Fitting a minibinder to a Bacillaceae PRD domain

The target, a PRD domain-containing protein from Bacillaceae, poses a problem of mixed chemistry. Its binding site combines methionines, leucines and aromatic rings with polar and acidic side chains. A binder has to cover the greasy parts while giving any polar group it buries a partner to replace the displaced water.

The target sequence: MELQELENRLNILLEQEVIDEHAYAVTIDAYKEVINLLNIERLEQGEMLFTHLPMALTRIGNGEEVEGPDSGMMQEVKNSSNYPKAKSLLGFVERNWVKSLPQEEKDFLKLHFTNVLNINEGVK

The starting binder, 79 residues long: NNSFLNSPLFRVIKRKPKRRRRKRKASGGFSKVVELFADIVEDYDMSEDEIEEFLRRYYGIKNPRKLRRLVRLVLKALQ

Predicted starting complex, target first:
């Protein structure tokens, strides 16, 4: 996934009112933070993360509930060598969103960031 | 042996060269949102049960009728 591909997807979601403009902007900035952290221009397997993120932020901004991952999934996330970087990326999203993120979404973002980091650090 | 490790969330995509994979055209056109979801579902090789869980959990589609309709539209876009 390159930036233009992400923009095309987010434009569809914005035009169909699935996401709002603030969620769009934070998602673009999070993508740029990830590719900058990895020092890459093309992100493998980012589609699920960067579709989830703007939709979840929009629901949180609207005061809606979000679901978290199964508790067992978090054990594998915490064992990853990329967990500290995933927490840093979560912190970036938290600093750029208008509301506190519920723990359920924090856990999901830790899971998503860890998975994407693992995939892209294994590709050379 | 964690069964949740088989979740689409952890699945590594091992498809043939990505530029060769094309969007499938079902009979008739689909909304751009349905096509966007179908692309993700295809990339992650999701089963029907996984598609429903994905749409409900990730996209917060709480209405059971709307969810089943969206799952059906996504499946048609894949076939």
């Amino acid at each position: 996934m390159e930036l233009q591909e992400l923009e095309n997807r987010l434009n569809i979601l914005l035009e169909q009112e699935v996401i709002d403009e603030h969620a769009y902007a934070v998602t673009i900035d999070a993508y740029k933070e990830v590719i900058n952290l990895l020092n890459i221009e093309r992100l493998e397997q980012g589609e699920m993360l960067f579709t989830h993120l703007p939709m979840a932020l929009t629901r949180i901004g609207n005061g809606e509930e979000v679901e978290g991952p199964d508790s067992g999934m978090m054990q594998e996330v915490k064992n990853s060598s990329n967990y500290p970087k995933a927490k840093s990326l979560l912190g970036f999203v938290e600093r750029n969103w208008v509301k506190s993120l519920p723990q359920e979404e924090k856990d999901f973002l830790k899971l998503h960031f860890t998975n994407v980091l693992n995939i892209n650090e294994g590709v050379k | 042996n964690n069964s949740f490790l088989n979740s689409p969330l952890f699945r590594v995509i091992k498809r043939k060269p990505k530029r060769r994979r094309r969007k499938r055209k079902a009979s008739g056109g689909f909304s751009k949102v349905v096509e966007l979801f179908a692309d993700i579902v295809e990339d992650y090789d999701m089963s029907e049960d996984e598609i429903e869980e994905f749409l409900r959990r990730y996209y917060g589609i709480k209405n059971p009728r709307k969810l089943r309709r969206l799952v059906r539209l996504v499946l048609k876009a894949l076939q």

All structures and binding outcomes here are computed, and none has been tested by experiment. Every change is made in the binder, and each design is built from and compared with the reference, the best design so far.

The first design makes F10Y and P17A. F10, in the binder's first helix, rests against target M73 and L111, while loop residue P17 has no lasting contact. The binder is now predicted to bind more readily. Y10 stays on M73 and hydrogen-bonds to target E76, and A17 makes a backbone hydrogen bond to target Q45. Nearby, binder K14 gains a salt bridge to E76. Tyrosine adds a hydroxyl and alanine frees a backbone NH that proline lacks, so either could help. Both are carried into the new reference.

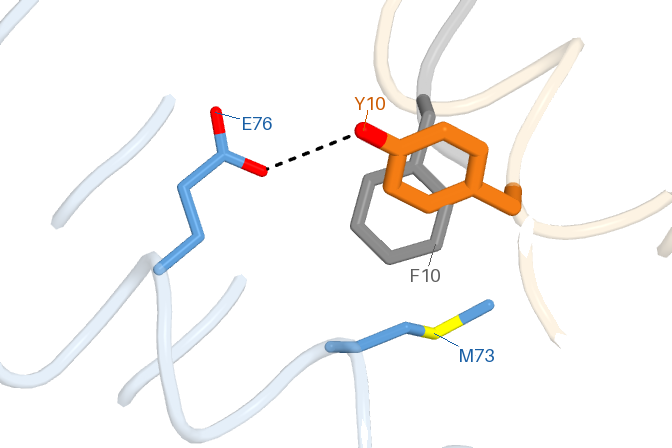
F10Y beside target M73 and E76, with the old binder laid onto the new pose, the old side chain gray, the new one orange and target residues blue. Dashes in these pictures mark polar contacts in a single prediction; the description keeps to bonds found in a majority of the models.

The next design pairs R15F with K32L. Loop residue R15 makes a backbone hydrogen bond to target Q45, and K32, in the second helix, leans on target I12. The predicted binding call is a large loss. F15 has no steady partner, and L32 only grazes I12. Removing two positive charges may hurt against an acidic target, though their effects cannot be separated. The reference stands.

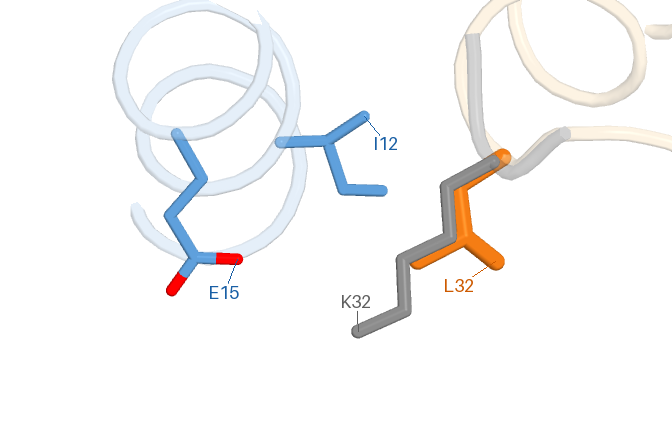
K32L near target I12 and E15.

I13E and Y44I come next. Binder I13 touches target L111 and makes a backbone hydrogen bond to target N115, while binder Y44 lies against target Q45 and M48 and hydrogen-bonds to Q45. The computed verdict is a large loss. The binder shifts, E13 loses its hold, and I44 keeps only M48. A carboxylate is probably a poor neighbor for leucine, and isoleucine cannot offer tyrosine's hydroxyl.

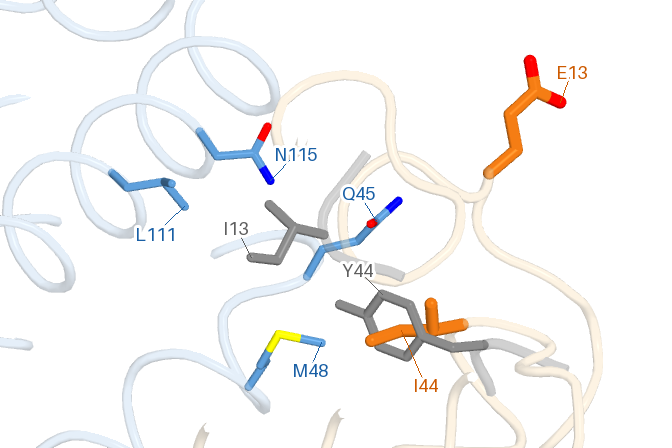
Y44I and I13E with target Q45, M48, L111 and N115.

L9Q and I13Q both alter the first helix, where binder L9 contacts target M73 and F108 and binder I13 meets target L111 and N115. This binder is expected to bind less readily. It moves on the surface, leaving the glutamines at 9 and 13 just brushing target M48 and Q45, respectively. Polar amides likely give this helix too little grip on the hydrophobic patch.

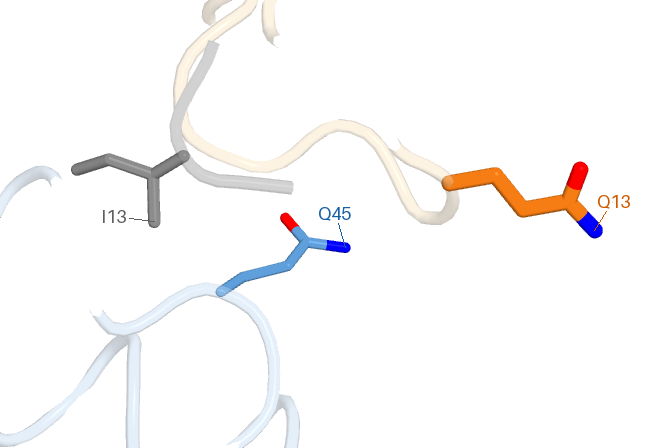
I13Q near target Q45, with the old binder laid onto the new pose.

Another design combines R15Q and R57K. Binder R15 has its backbone bond to target Q45. R57, in the third helix, forms salt bridges with target E67 and D70 and a hydrogen bond to the backbone of target G68. The modelled call is a loss. Q15 keeps the backbone bond, but K57 retains only the D70 bridge and simply lies against E67. Lysine's single amino group probably cannot serve as many partners as arginine's broad guanidinium, although the charge lost at 15 may also count.

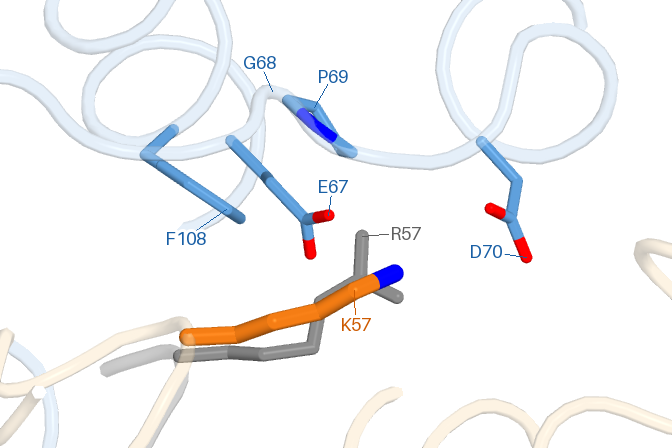
R57K beside target E67, G68, P69, D70 and F108.

L9K and I40R are tried together. Binder L9 sits on target M73 and F108, and I40, in the second helix, sits on target M48 and T51. The predicted verdict is a large loss. No reliable bound arrangement emerges, so new contacts cannot be read. Pushing charges into two largely nonpolar contacts is a plausible cause.

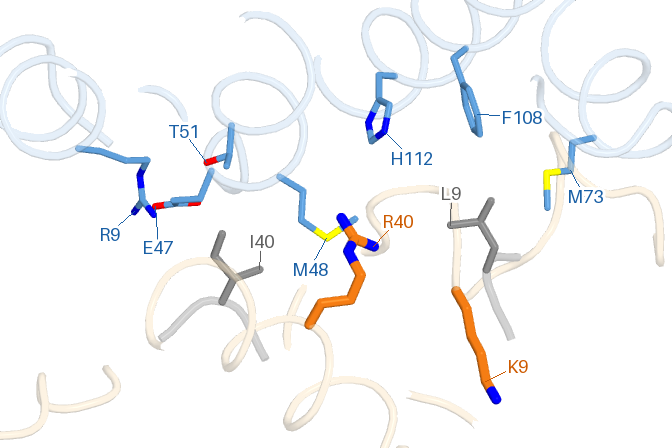
I40R and L9K laid onto the earlier design's pose, with target R9, E47, M48, T51, M73, F108 and H112.

The following design makes I40V and R57L, at the isoleucine covering target M48 and T51 and the arginine bridging target E67 and D70. The binder is predicted to bind less readily. V40 only skims its neighbors. L57 touches target E67 and F108 and makes a backbone hydrogen bond to target R59, but both salt bridges are gone. Either the shorter reach or the missing charge could be responsible.

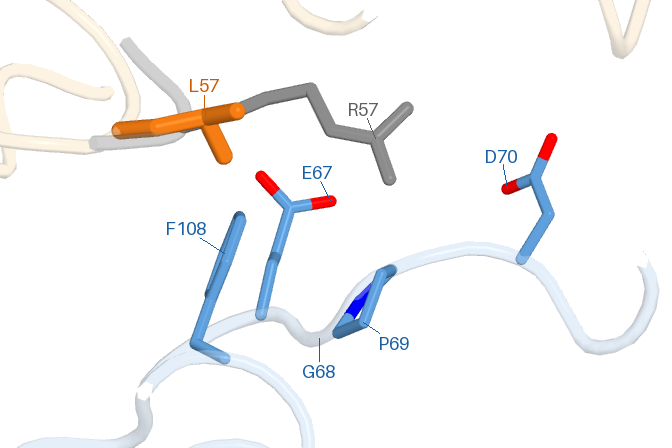
R57L beside target E67, G68, P69, D70 and F108.

R56I and Y59H both fall in the third helix. Binder R56 forms a salt bridge with target E67, and binder Y59 spans target T51, H52 and M55. The computed call is a loss. I56 hardly reaches E67, and H59 keeps only M55. The design gives up an ion pair, and the smaller, more polar ring seems to cover this surface less well.

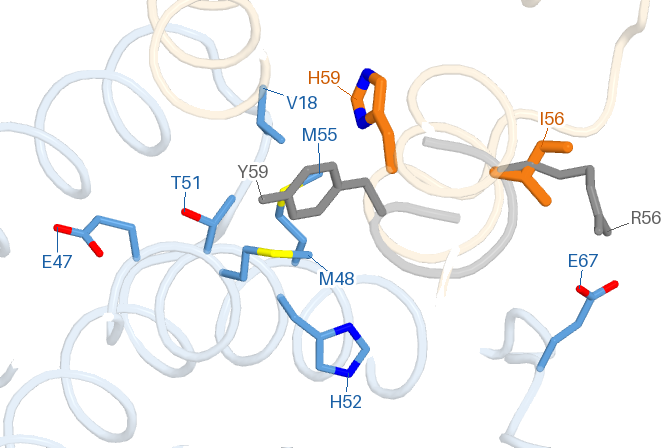
Y59H and R56I with target V18, E47, M48, T51, H52, M55 and E67.

Y58L is made alone. Binder Y58 lies among target M48, H52, F108 and H112, with a hydrogen bond to H112 and a backbone one to H52. The modelled verdict is a gain. L58 still touches M48, F108 and H112 and keeps the backbone bond, while binder F4 picks up target M73. The hydrogen bond to H112 disappears, so the contacts do not readily explain the result; leucine may simply fit this enclosed spot with less strain. Y58L joins the reference.

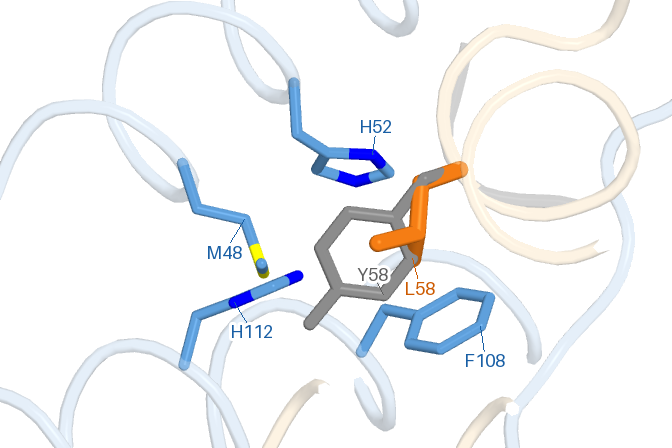
Y58L among target M48, H52, F108 and H112.

R15K alters the loop residue whose backbone bonds to target Q45. The binder is expected to bind about as before. K15 keeps both that bond and the positive charge, and a contact made through the backbone plausibly allows such a similar side chain. The reference retains arginine.

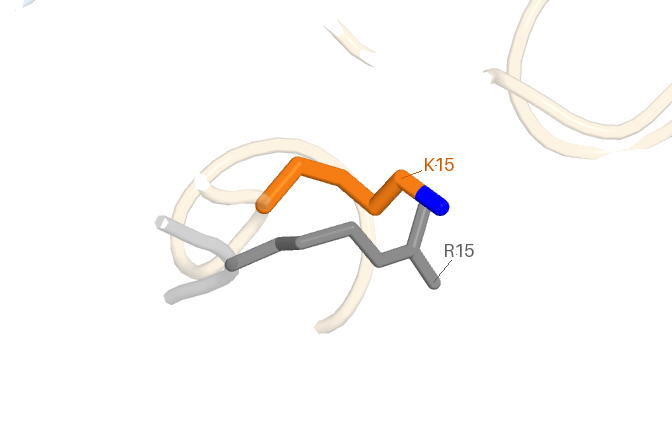
R15K, with no target residue close enough to be drawn.

The next pair is S31G and Y59F. Binder S31, in a loop, has no regular partner, and binder Y59 covers target T51, H52 and M55. The predicted call is essentially no change. G31 also stays clear of the target, and F59 holds only M55, while binder F37 gains target T51. The tyrosine hydroxyl appears dispensable, but neither change is kept.

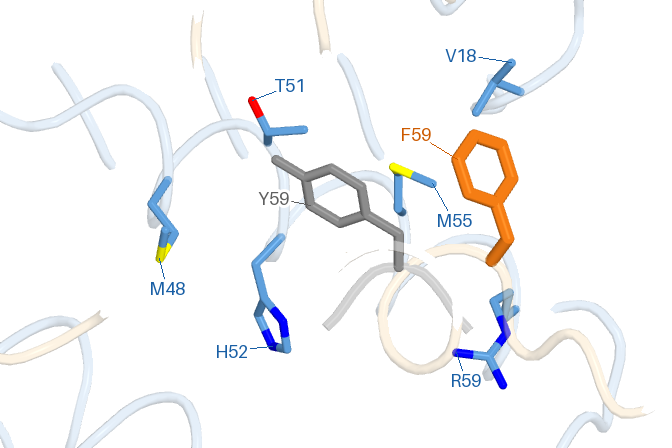
Y59F near target V18, M48, T51, H52, M55 and R59.

I40V is now made by itself, at a residue that touches target T51 in the current reference. The computed verdict is a loss. V40 lets go of T51 and just grazes target R9. Valine is only one carbon shorter than isoleucine, which suggests that this position needs the full reach.

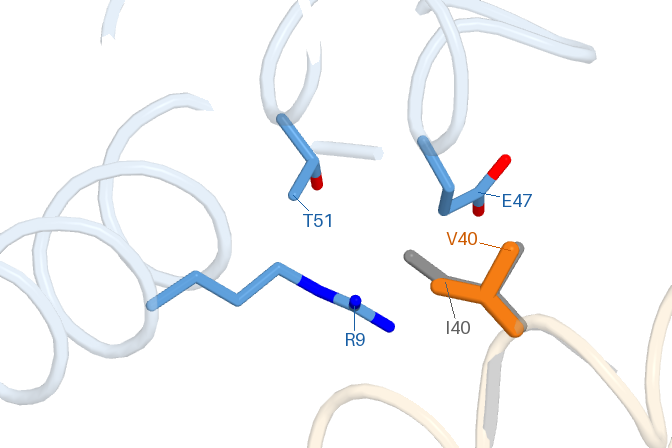
I40V near target R9, E47 and T51.

F54V is then combined with Y59F. Binder F54 rests on target M48, and binder Y59 on target T51, H52 and M55. The binder is predicted to bind more readily. V54 still meets M48, while F59 covers all four of these target residues. Binder L58 and F59 both gain backbone hydrogen bonds to target R59, and binder I40 regains M48. Since Y59F was neutral beside S31G, the smaller residue at 54 may let the third helix settle more closely, but F54V is never tested alone. Both changes enter the reference.

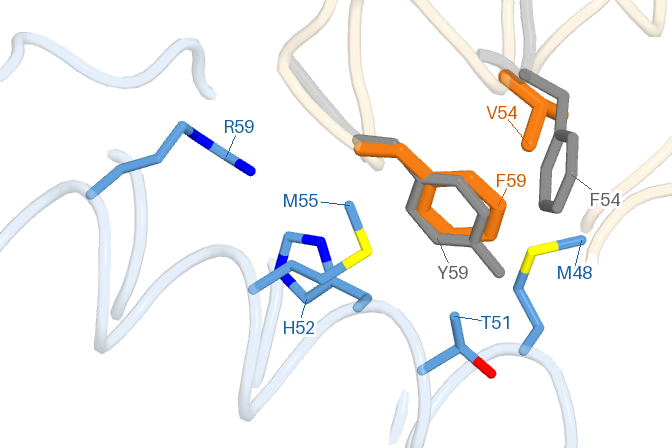
Y59F and F54V with target M48, T51, H52, M55 and R59.

L36F and I40V lie one turn apart in the second helix. Binder L36 contacts target R9, I12 and L13, and binder I40 contacts target M48 and T51. The modelled call is a loss. F36 keeps leucine's partners and extends to T51, but V40 has only glancing contacts. The larger ring evidently fails to make up for the valine, and its own effect remains uncertain.

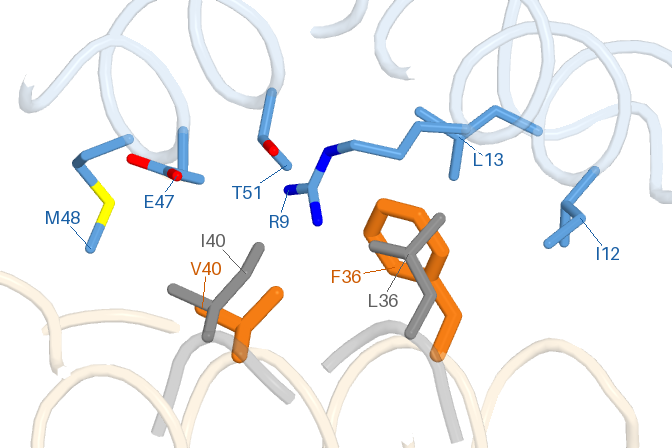
L36F and I40V with target R9, I12, L13, E47, M48 and T51.

L36M and F59I follow. Binder L36 lies on target R9, I12 and L13, and binder F59 on target M48, T51, H52 and M55. The predicted verdict is a large loss. M36 keeps the same partners, whereas I59 retains only M55 and the backbone bond to target R59. A branched side chain probably cannot replace the flat ring, though a cost from the flexible methionine is also possible.

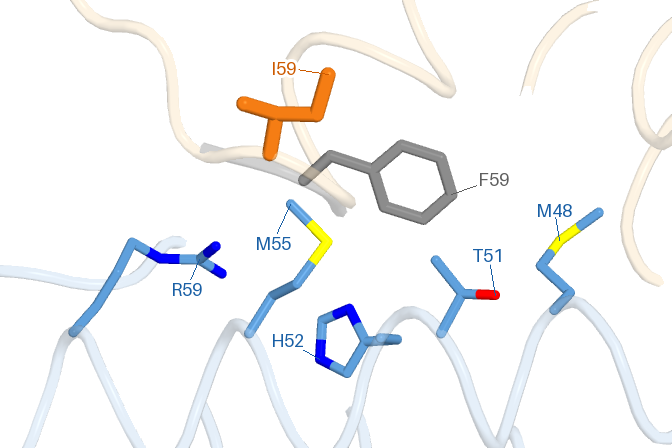
F59I near target M48, T51, H52, M55 and R59.

L9F enlarges the binder residue that touches target M73 and F108. The binder is expected to bind less readily. F9 keeps both partners, but hydrogen bonds vanish elsewhere, from binder I13, Y44 and L58 to target N115, Q45 and R59, respectively. The bulkier ring may nudge the binder out of position, and the change is not kept.

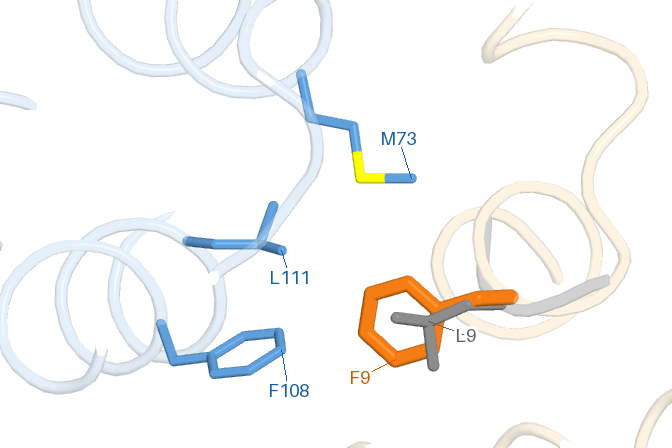
L9F beside target M73, F108 and L111.

The best design overall carries F10Y, P17A, F54V, Y58L and Y59F. Its modelled interface is confident, and it is predicted to bind far better than the starting binder.

Its sequence: NNSFLNSPLYRVIKRKAKRRRRKRKASGGFSKVVELFADIVEDYDMSEDEIEEVLRRLFGIKNPRKLRRLVRLVLKALQ

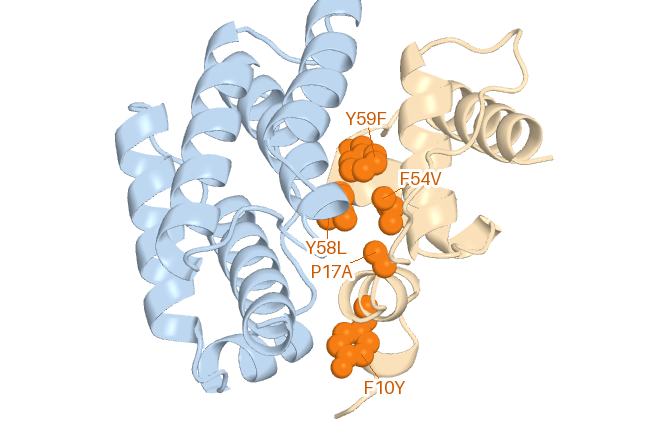
The final complex, with the target pale blue, the binder pale orange and side chains that differ from the start shown as orange spheres.

For this target, the predictions favor closely fitted hydrophobic side chains bordered by polar contacts. In the first helix, that means binder L9 and I13 over target M73, F108 and L111, with binder Y10 and K14 reaching target E76. In the second, it means leucine at 36 against target R9, I12 and L13, isoleucine at 40 against target M48 and T51, and tyrosine at 44 beside target Q45. In the third, it means compact V54 and L58 around target M48, a six-membered aromatic ring at 59 over target T51, H52 and M55, and arginines at 56 and 57 facing the acidic loop that holds target E67 and D70. The loop backbone at binder 15 and 17 bonds to target Q45, with arginine or lysine accepted at 15.

The predictions disfavor shortening binder I40, enlarging binder L9 to phenylalanine, putting polar or charged groups at binder 9, 13 or 40, and giving up the arginines of the third helix. The first two lessons rest on single changes, while the others come from paired changes and are less certain.